# Reading a minibinder's interface with RimM, swap by swap

The surface this binder covers on RimM, a ribosome maturation factor from Balneolaceae, spans several strands, their neighbouring loops and a short stretch of helix. It mixes aromatic and aliphatic side chains with charged ones and exposed backbone.

Target sequence: MVRDANTSPFTAIGHIVRSHGLHGELKVQINPEFINNFESVSLVYLQNDRGDFYPRRINEIRTEGKGNSISFFAHFDSVADRNSADLLKNRSLYVENRVAEQIFEDPDADNESLLDFEVINDSGESLGLVIDVMDQGVQTLITVATTKGSLLIPVVDEYISDIDDQNQRIFCHNLEQLEGL

Starting minibinder, 68 residues: SPDSNIEGDLDAMGEYFKRELGVTPEEFAEFERRLAKARAENRGEPDHVVLDAVYEKFYDEMKALKAQ

The two are predicted to dock like this:
Amino acid sequence: MVRDANTSPFTAIGHIVRSHGLHGELKVQINPEFINNFESVSLVYLQNDRGDFYPRRINEIRTEGKGNSISFFAHFDSVADRNSADLLKNRSLYVENRVAEQIFEDPDADNESLLDFEVINDSGESLGLVIDVMDQGVQTLITVATTKGSLLIPVVDEYISDIDDQNQRIFCHNLEQLEGL
Amino acid sequence: SPDSNIEGDLDAMGEYFKRELGVTPEEFAEFERRLAKARAENRGEPDHVVLDAVYEKFYDEMKALKAQ
């Protein structure tokens, strides 16, 4: 099947990385805006080199890991062994546009809530305000406008001790480890 | 593969054919007959390869037929 790229009825949500195990499981990588709802998906379409779309019913989605480190393993009903799975390596995963709309979550929605937060170090000093929030998939970064310039801080427990949404403050520590970058 | 199950893919194809092309139950039965023949003729091939080949040909045929 050939599809018009400007009016495609399908939305890309990720791709098949490789086969996994002996029984037809496929490791898949899912785009950030669909990660939180991917487990509810029971039908995808694969695109071949001609641009044609072929339905693939998902029997089961298994996860490994936690939080932002979650890996997805999909089993397609029609793919029962490693040899069959190997043929699907690197194929893009699509869903119909209406499904994409249903499973979409803006990955930046919560991160935008951190803009203009005051960043306070472990001495109680204000370093400045958050002027940008960047999501790199597995890691969120904030940019703080300090008197010495911009400081980039990963939003992880190593550097962020608390976030006070009510007073719009972020408490940080261990920042000396970042300044040598 | 002996553990392969194509019924989920078939159901999805049937719904897609009906919704997008107006394929009738009688026309879909013809697709199923072609698929059964192709599977018998290609017993060494993975089911999804055989299924997708028959799907592609039938979709193109139905698209052309319904456009008239």

Residues belong to the binder unless marked as the target's. At the start, helix 1 lies across target F10, L43, P55 and R56, while helix 3 reaches from target Y54 to target L87 and L88. Binder loops approach target S78 and S84.

All structures and binding outcomes here come from computation, and none has been measured. Each mutant is built on, and compared with, the best design so far, called the template.

## E7R/D9S/Y59W

Is E7R/D9S/Y59W expected to enhance or reduce affinity? It is expected to enhance it, and this mutant becomes the template.

In helix 1, D9 has a salt bridge to target R56 and a hydrogen bond to target S78. S9 gives these up, keeps a hydrogen bond to the backbone of target R57, and gains hydrogen bonds with target D77. Nearby, R7 grazes target D77, where E7 had no steady contact. Removing negative charge near an aspartate plausibly helps, though no swap is tested alone.

In helix 3, W59 loses the tyrosine's hydrogen bond to target R3. Elsewhere, N5 loses its backbone bonds to target D77 and S78, as G8 and I6 take up contacts there, and Y16 gains target Y45.

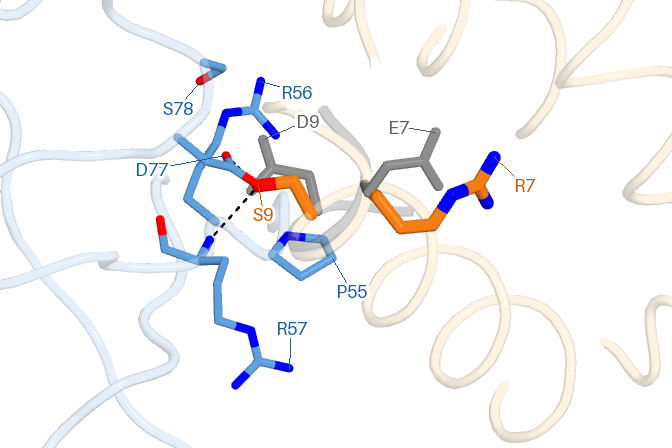
D9S and E7R near target R56, R57, D77 and S78, with old side chains in gray, new ones in orange and target residues in blue. Each close-up shows one of several predicted models, with close polar atoms joined by dashes; the description keeps to bonds found in a majority of the models.

## N5P/K18R/P46A

Could you say whether N5P/K18R/P46A is a favourable change for binding? It is predicted to be unfavourable, so the template stays.

Loop residue 5 brushes target D77 before and after, and position 18 in helix 1 has no steady contact either way. In the loop before helix 3, P46 rests against target S84 and L87, while A46 reaches only the serine. That lost contact or the new proline's restricted backbone could be responsible, but this mutant cannot separate them.

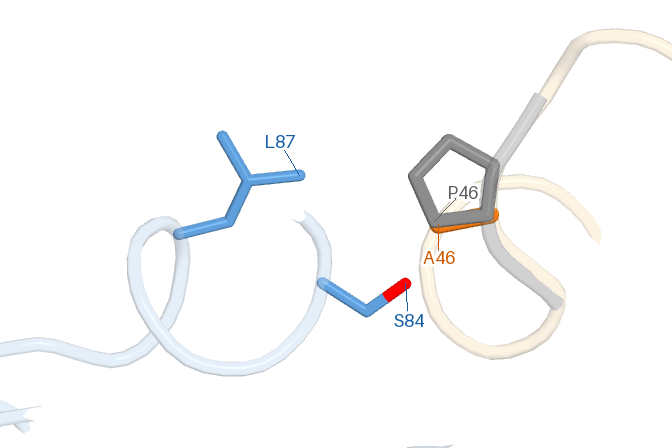
P46A beside target S84 and L87.

## G14Q/P46A

Does G14Q/P46A improve binding to the target? Yes, in the prediction, and both swaps are carried forward.

A46 again keeps target S84 and loses target L87, and E56 loses a hydrogen bond to target Y54. Position 14 makes no steady contact as either residue, so the contacts do not explain the gain. Glutamine favours a helix more than glycine does and may steady helix 1. Either swap could contribute, but alanine at 46 is evidently tolerable.

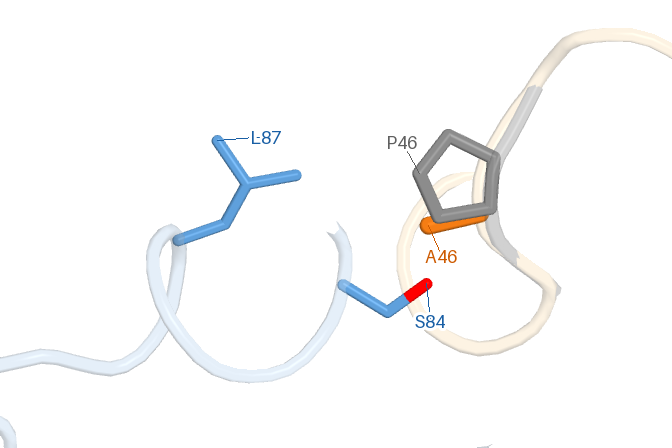
P46A with target S84 and L87.

## I6K/S9E/V49L

Does I6K/S9E/V49L tend to improve or spoil binding? It is predicted to spoil it badly, and the template is kept.

The mutant has no reliable modelled placement, so only the old contacts can guide us. Loop residue I6 lies against target D77 and S78, S9 hydrogen bonds to target R57 and D77, and V49 in helix 3 just reaches target L87. Glutamate at 9 would bring bulk and negative charge beside the target's aspartate, a possible cause among the three swaps.

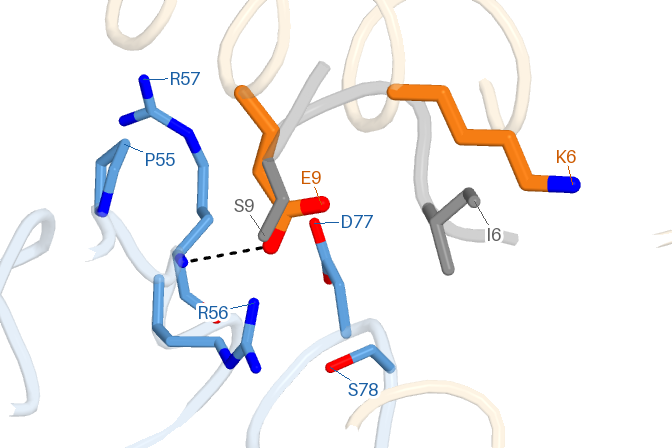
S9E and I6K near target R56, R57, D77 and S78.

## N5P

What does N5P do to the interaction with the target? It is predicted to loosen it greatly, and the swap is dropped.

N5 only grazes target D77, and P5 has no steady contact. So small a loss hardly explains the result. Proline lacks a backbone NH and restricts the chain, which may disturb the loop leading to I6 and S9. This also makes N5P a reasonable suspect in N5P/K18R/P46A.

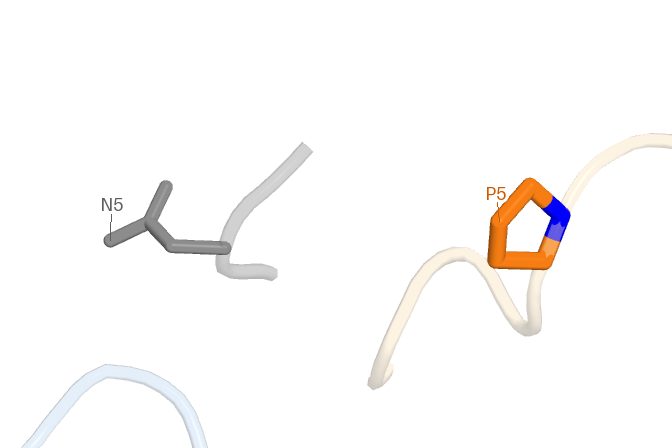
N5P, with the old binder superimposed on the new pose.

## A12W

Would A12W strengthen the binder's grip? No, the predicted grip is far weaker, and alanine stays.

In helix 1, A12 fits against target L43 and P55. With tryptophan, no dependable complex emerges. A large ring can suit a hydrophobic patch if there is room, but the likely reading here is that the helix already sits too close to accommodate one.

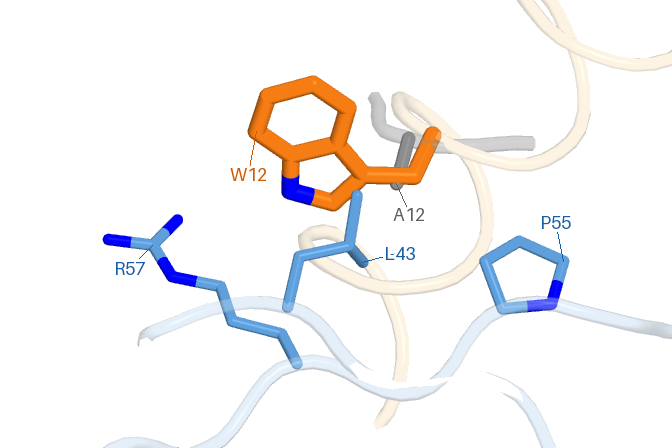
A12W near target L43, P55 and R57.

## S9M/A12Q/D47L

Should we expect S9M/A12Q/D47L to raise or lower affinity? We should expect a steep fall, so the template stands.

The mutant's position on the target is uncertain. Methionine removes the hydroxyl that S9 offers near target R57 and D77. Glutamine puts a longer, polar group where A12 meets target L43 and P55, and leucine replaces D47, which skims target S78 from helix 3. Crowding along helix 1 would agree with A12W, although no single swap can be blamed.

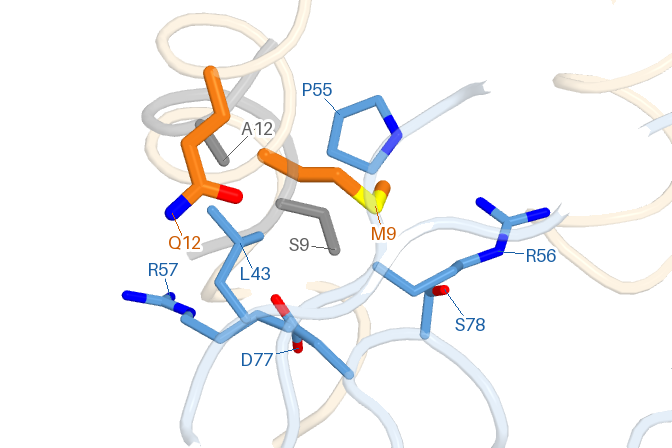
S9M and A12Q near target L43, P55, R57 and D77.

## A46F

Is A46F a favourable change for binding? No, it is modelled as unfavourable, and the template keeps A46.

Alanine sits against target S84 in the helix, whereas phenylalanine meets target S78 in the loop. The ring may be too large for the original spot, and a serine offers it little hydrophobic surface in return.

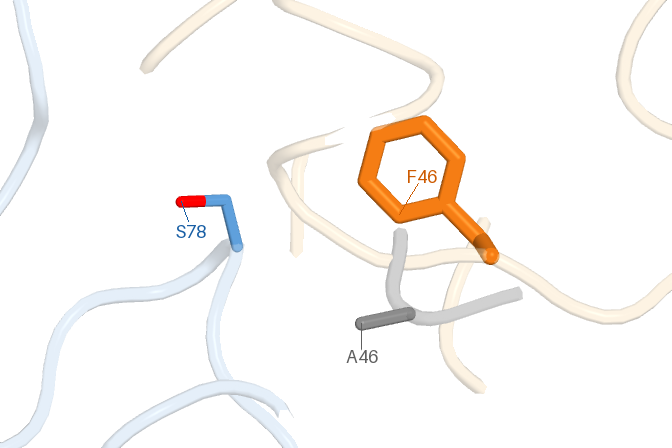
A46F beside target S78, with the old binder superimposed on the new pose.

## R19H/D47Y/H48T

Does R19H/D47Y/H48T improve binding? No, predicted binding is much worse, and none of these swaps is kept.

No trustworthy pose is found. In the template, R19 in helix 1 forms a salt bridge with target E96, which a shorter, mostly neutral histidine would struggle to maintain. H48 in helix 3 nestles among target V79, S84, L87 and L88 and hydrogen bonds to the backbone of target S84. Threonine probably cannot fill that space. Tyrosine also adds bulk at 47, beside target S78, so the causes remain entangled.

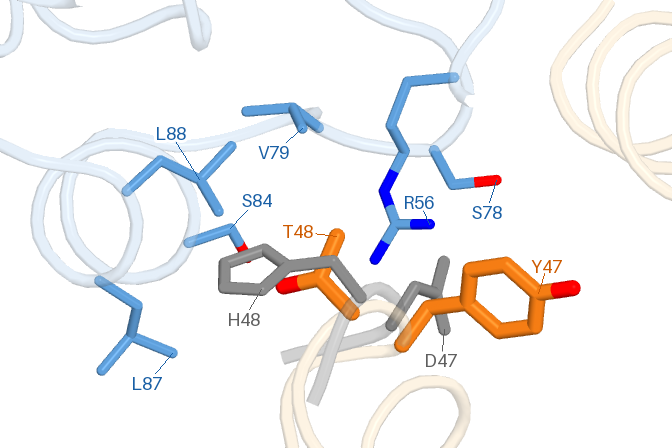
H48T and D47Y near target S78, V79, S84, L87 and L88.

## D47E

Is D47E likely to improve or spoil binding? It is predicted to improve it, and E47 joins the template.

D47 scarcely reaches target S78, while E47 settles against it. The charge is unchanged, so the extra methylene probably supplies useful reach. Glutamate's greater preference for helices may also help at the start of helix 3.

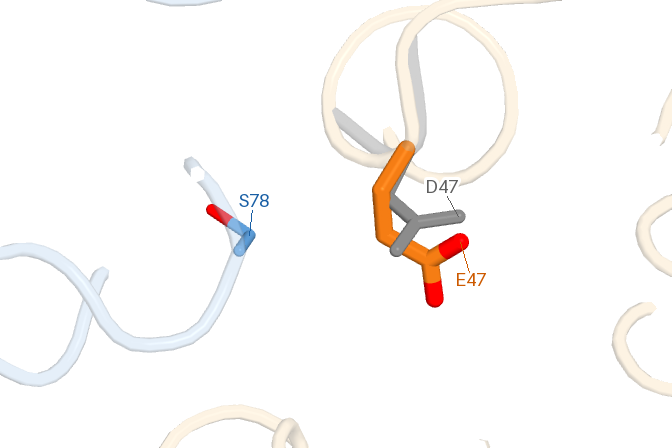
D47E beside target S78.

## M13I

How does M13I affect the interaction? The model has it tightening, and this mutant becomes the template.

Both residues lie against target P55 from helix 1, so the contacts alone do not account for the gain. Isoleucine is branched and less flexible than methionine, and may fit the proline ring with less freedom lost on binding.

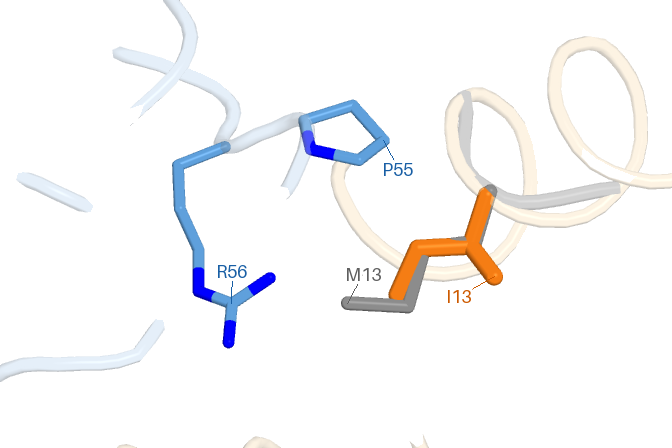
M13I near target P55 and R56.

## Y16F/Y55F

Would Y16F/Y55F strengthen the hold on the target? No, the computed hold weakens, and both tyrosines stay.

Each swap removes a hydroxyl. In helix 1, F16 keeps target Y45 and P55 but loses target F10. In helix 3, F55 keeps target Y54 and P55 but loses the hydrogen bond to the backbone of target F53. Binder D60 also comes close to target D52, a like charge. Either hydroxyl, or both, may matter.

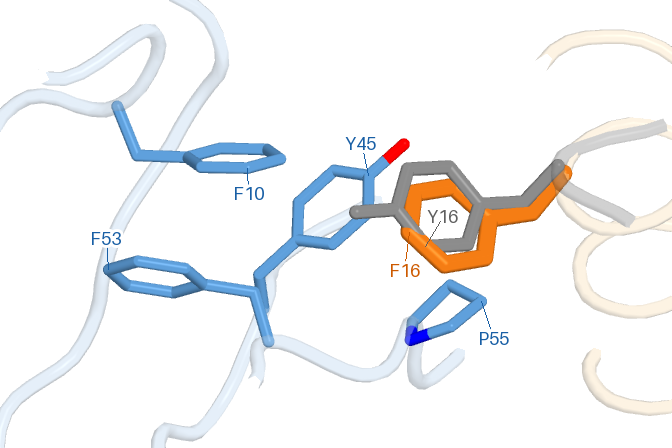
Y16F among target F10, Y45, F53 and P55.

## I6K

Is I6K expected to enhance or reduce affinity? It is expected to reduce it, so I6 remains.

Isoleucine lies against target D77 and S78, but lysine finds no steady partner, despite that aspartate's opposite charge. L51 also loses target R56, while H48 gains target S78. Compact packing seems more useful here than a flexible charge. The setback is smaller than with I6K/S9E/V49L, suggesting that the other swaps added to that loss.

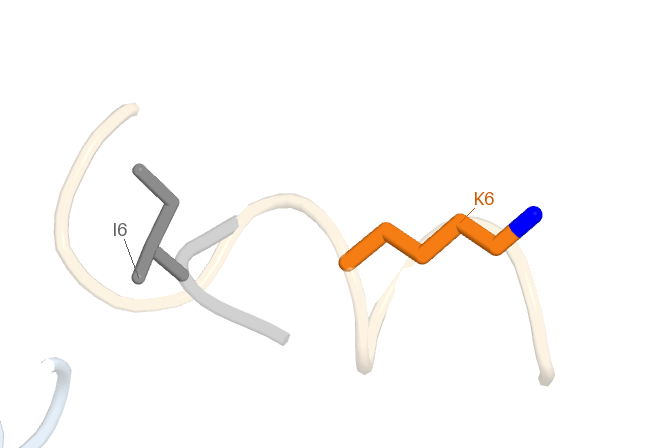
I6K, with the old binder superimposed on the new pose.

## A46E/L51F

Can A46E/L51F be called favourable for binding? No, it is predicted to be strongly unfavourable, and the template is unchanged.

The mutant cannot be placed with confidence. A46 ordinarily meets target S84, and L51 in helix 3 lies against target R56. Both replacements are larger, and glutamate adds a charge. Crowding is plausible and fits A46F, but either swap could be responsible.

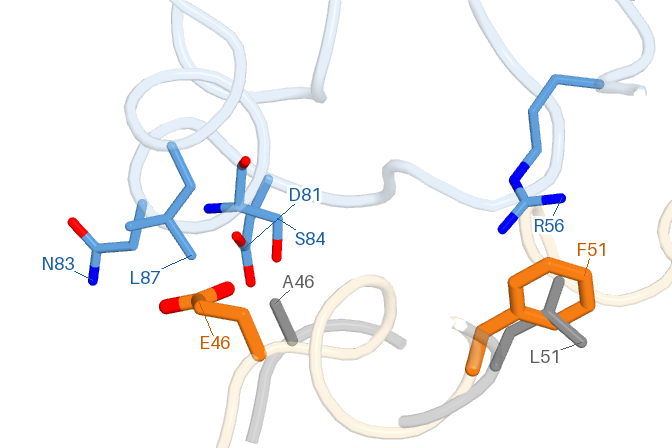
A46E and L51F near target R56, D81, S84 and L87, with the mutant superimposed on the template's pose.

## A46S/H48Q/Y55H

Does A46S/H48Q/Y55H improve binding? No, modelled binding is far worse, and the mutant is set aside.

S46 still meets target S84. Q48 hydrogen bonds to target S78 but abandons the histidine's contacts with target V79, S84, L87 and L88. H55 keeps target Y54 while losing target P55 and the bond to the backbone of target F53. L51 leaves target R56 as well, and new backbone bonds from residues 5 to 7 to target D77 and S78 do not compensate. Lost packing along helix 3 is the likely cause, though it cannot be assigned to one swap.

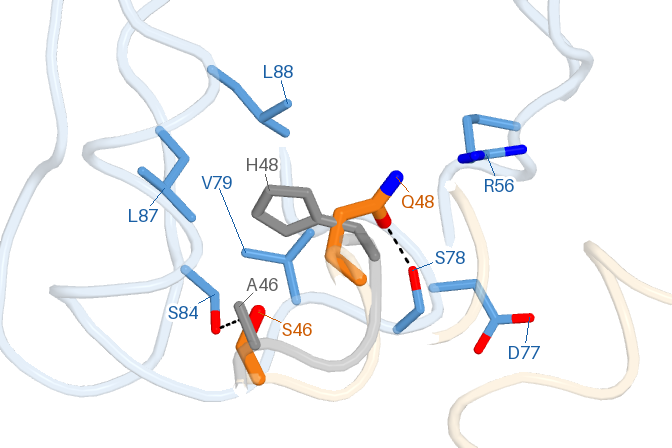
H48Q and A46S near target S78, V79, S84, L87 and L88.

## Y16V

Does Y16V tend to improve or spoil binding? It is predicted to spoil it severely, and Y16 is retained.

Valine still touches target Y45 and P55 but loses target F10, and A12 picks up target P55. Phenylalanine also lost target F10, yet its mutant suffered less. This suggests that the ring's broad surface matters, although valine's poorer fit to a helix may contribute.

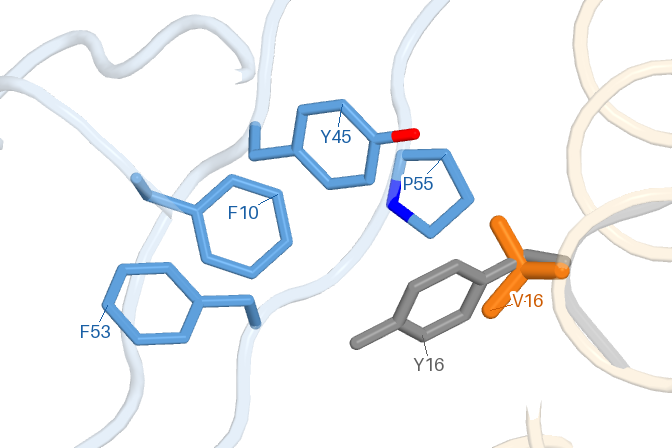
Y16V among target F10, Y45, F53 and P55.

## D52G

What does D52G do to the interaction? It loosens it sharply in the prediction, so the template keeps its aspartate.

In helix 3, binder D52 rests against target Y54 and forms a salt bridge with target R56. The glycine mutant has no well-defined pose. Glycine removes the side chain behind both contacts and may also destabilise the helix, so the loss need not come from charge alone.

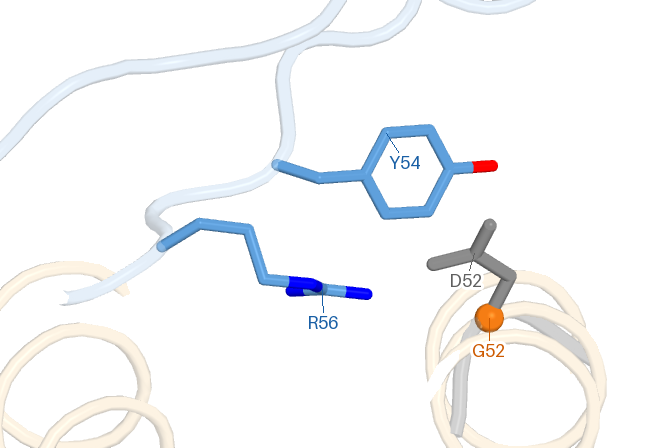
D52G near target Y54 and R56, with the mutant superimposed on the template's pose.

## The resulting design

The best design overall carries E7R/D9S/M13I/G14Q/P46A/D47E/Y59W. It is predicted to bind far better than the start, with a confidently modelled interface.

Final sequence: SPDSNIRGSLDAIQEYFKRELGVTPEEFAEFERRLAKARAENRGEAEHVVLDAVYEKFWDEMKALKAQ

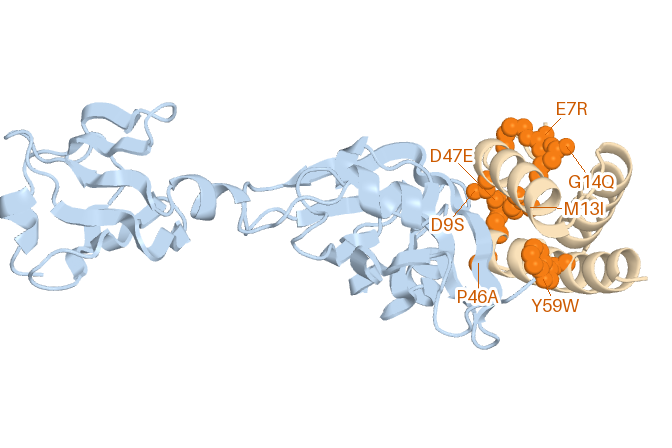
The whole final complex, with the target in pale blue, the binder in pale orange and side chains that differ from the start as orange spheres.

## What this target wants

The predictions favour close packing around target P55, with isoleucine at binder position 13 and tyrosines at 16 and 55. Position 12 does better as alanine than as tryptophan. Beside target D77 and S78, they favour isoleucine at 6 and glutamate over aspartate at 47, although E47 is not among the final model's steady contacts.

Aspartate at 52 supplies a partner for target R56, with L51 packed alongside. The preferred designs also have a small, hydrogen-bonding serine at 9, histidine at 48 among target V79, L87 and L88, and arginine at 19 facing target E96. Those three, like L51, change only in combination, so their individual importance is less certain. In the final model, E56 hydrogen bonds to target N48 and D60 pairs with target R50, but neither is tested.

The predictions argue against bulky side chains at 12 and 46, proline at 5, lysine at 6, losing the ring at 16 and glycine at 52. The single swaps they reward are modest ones that keep a side chain's character and adjust its length or shape.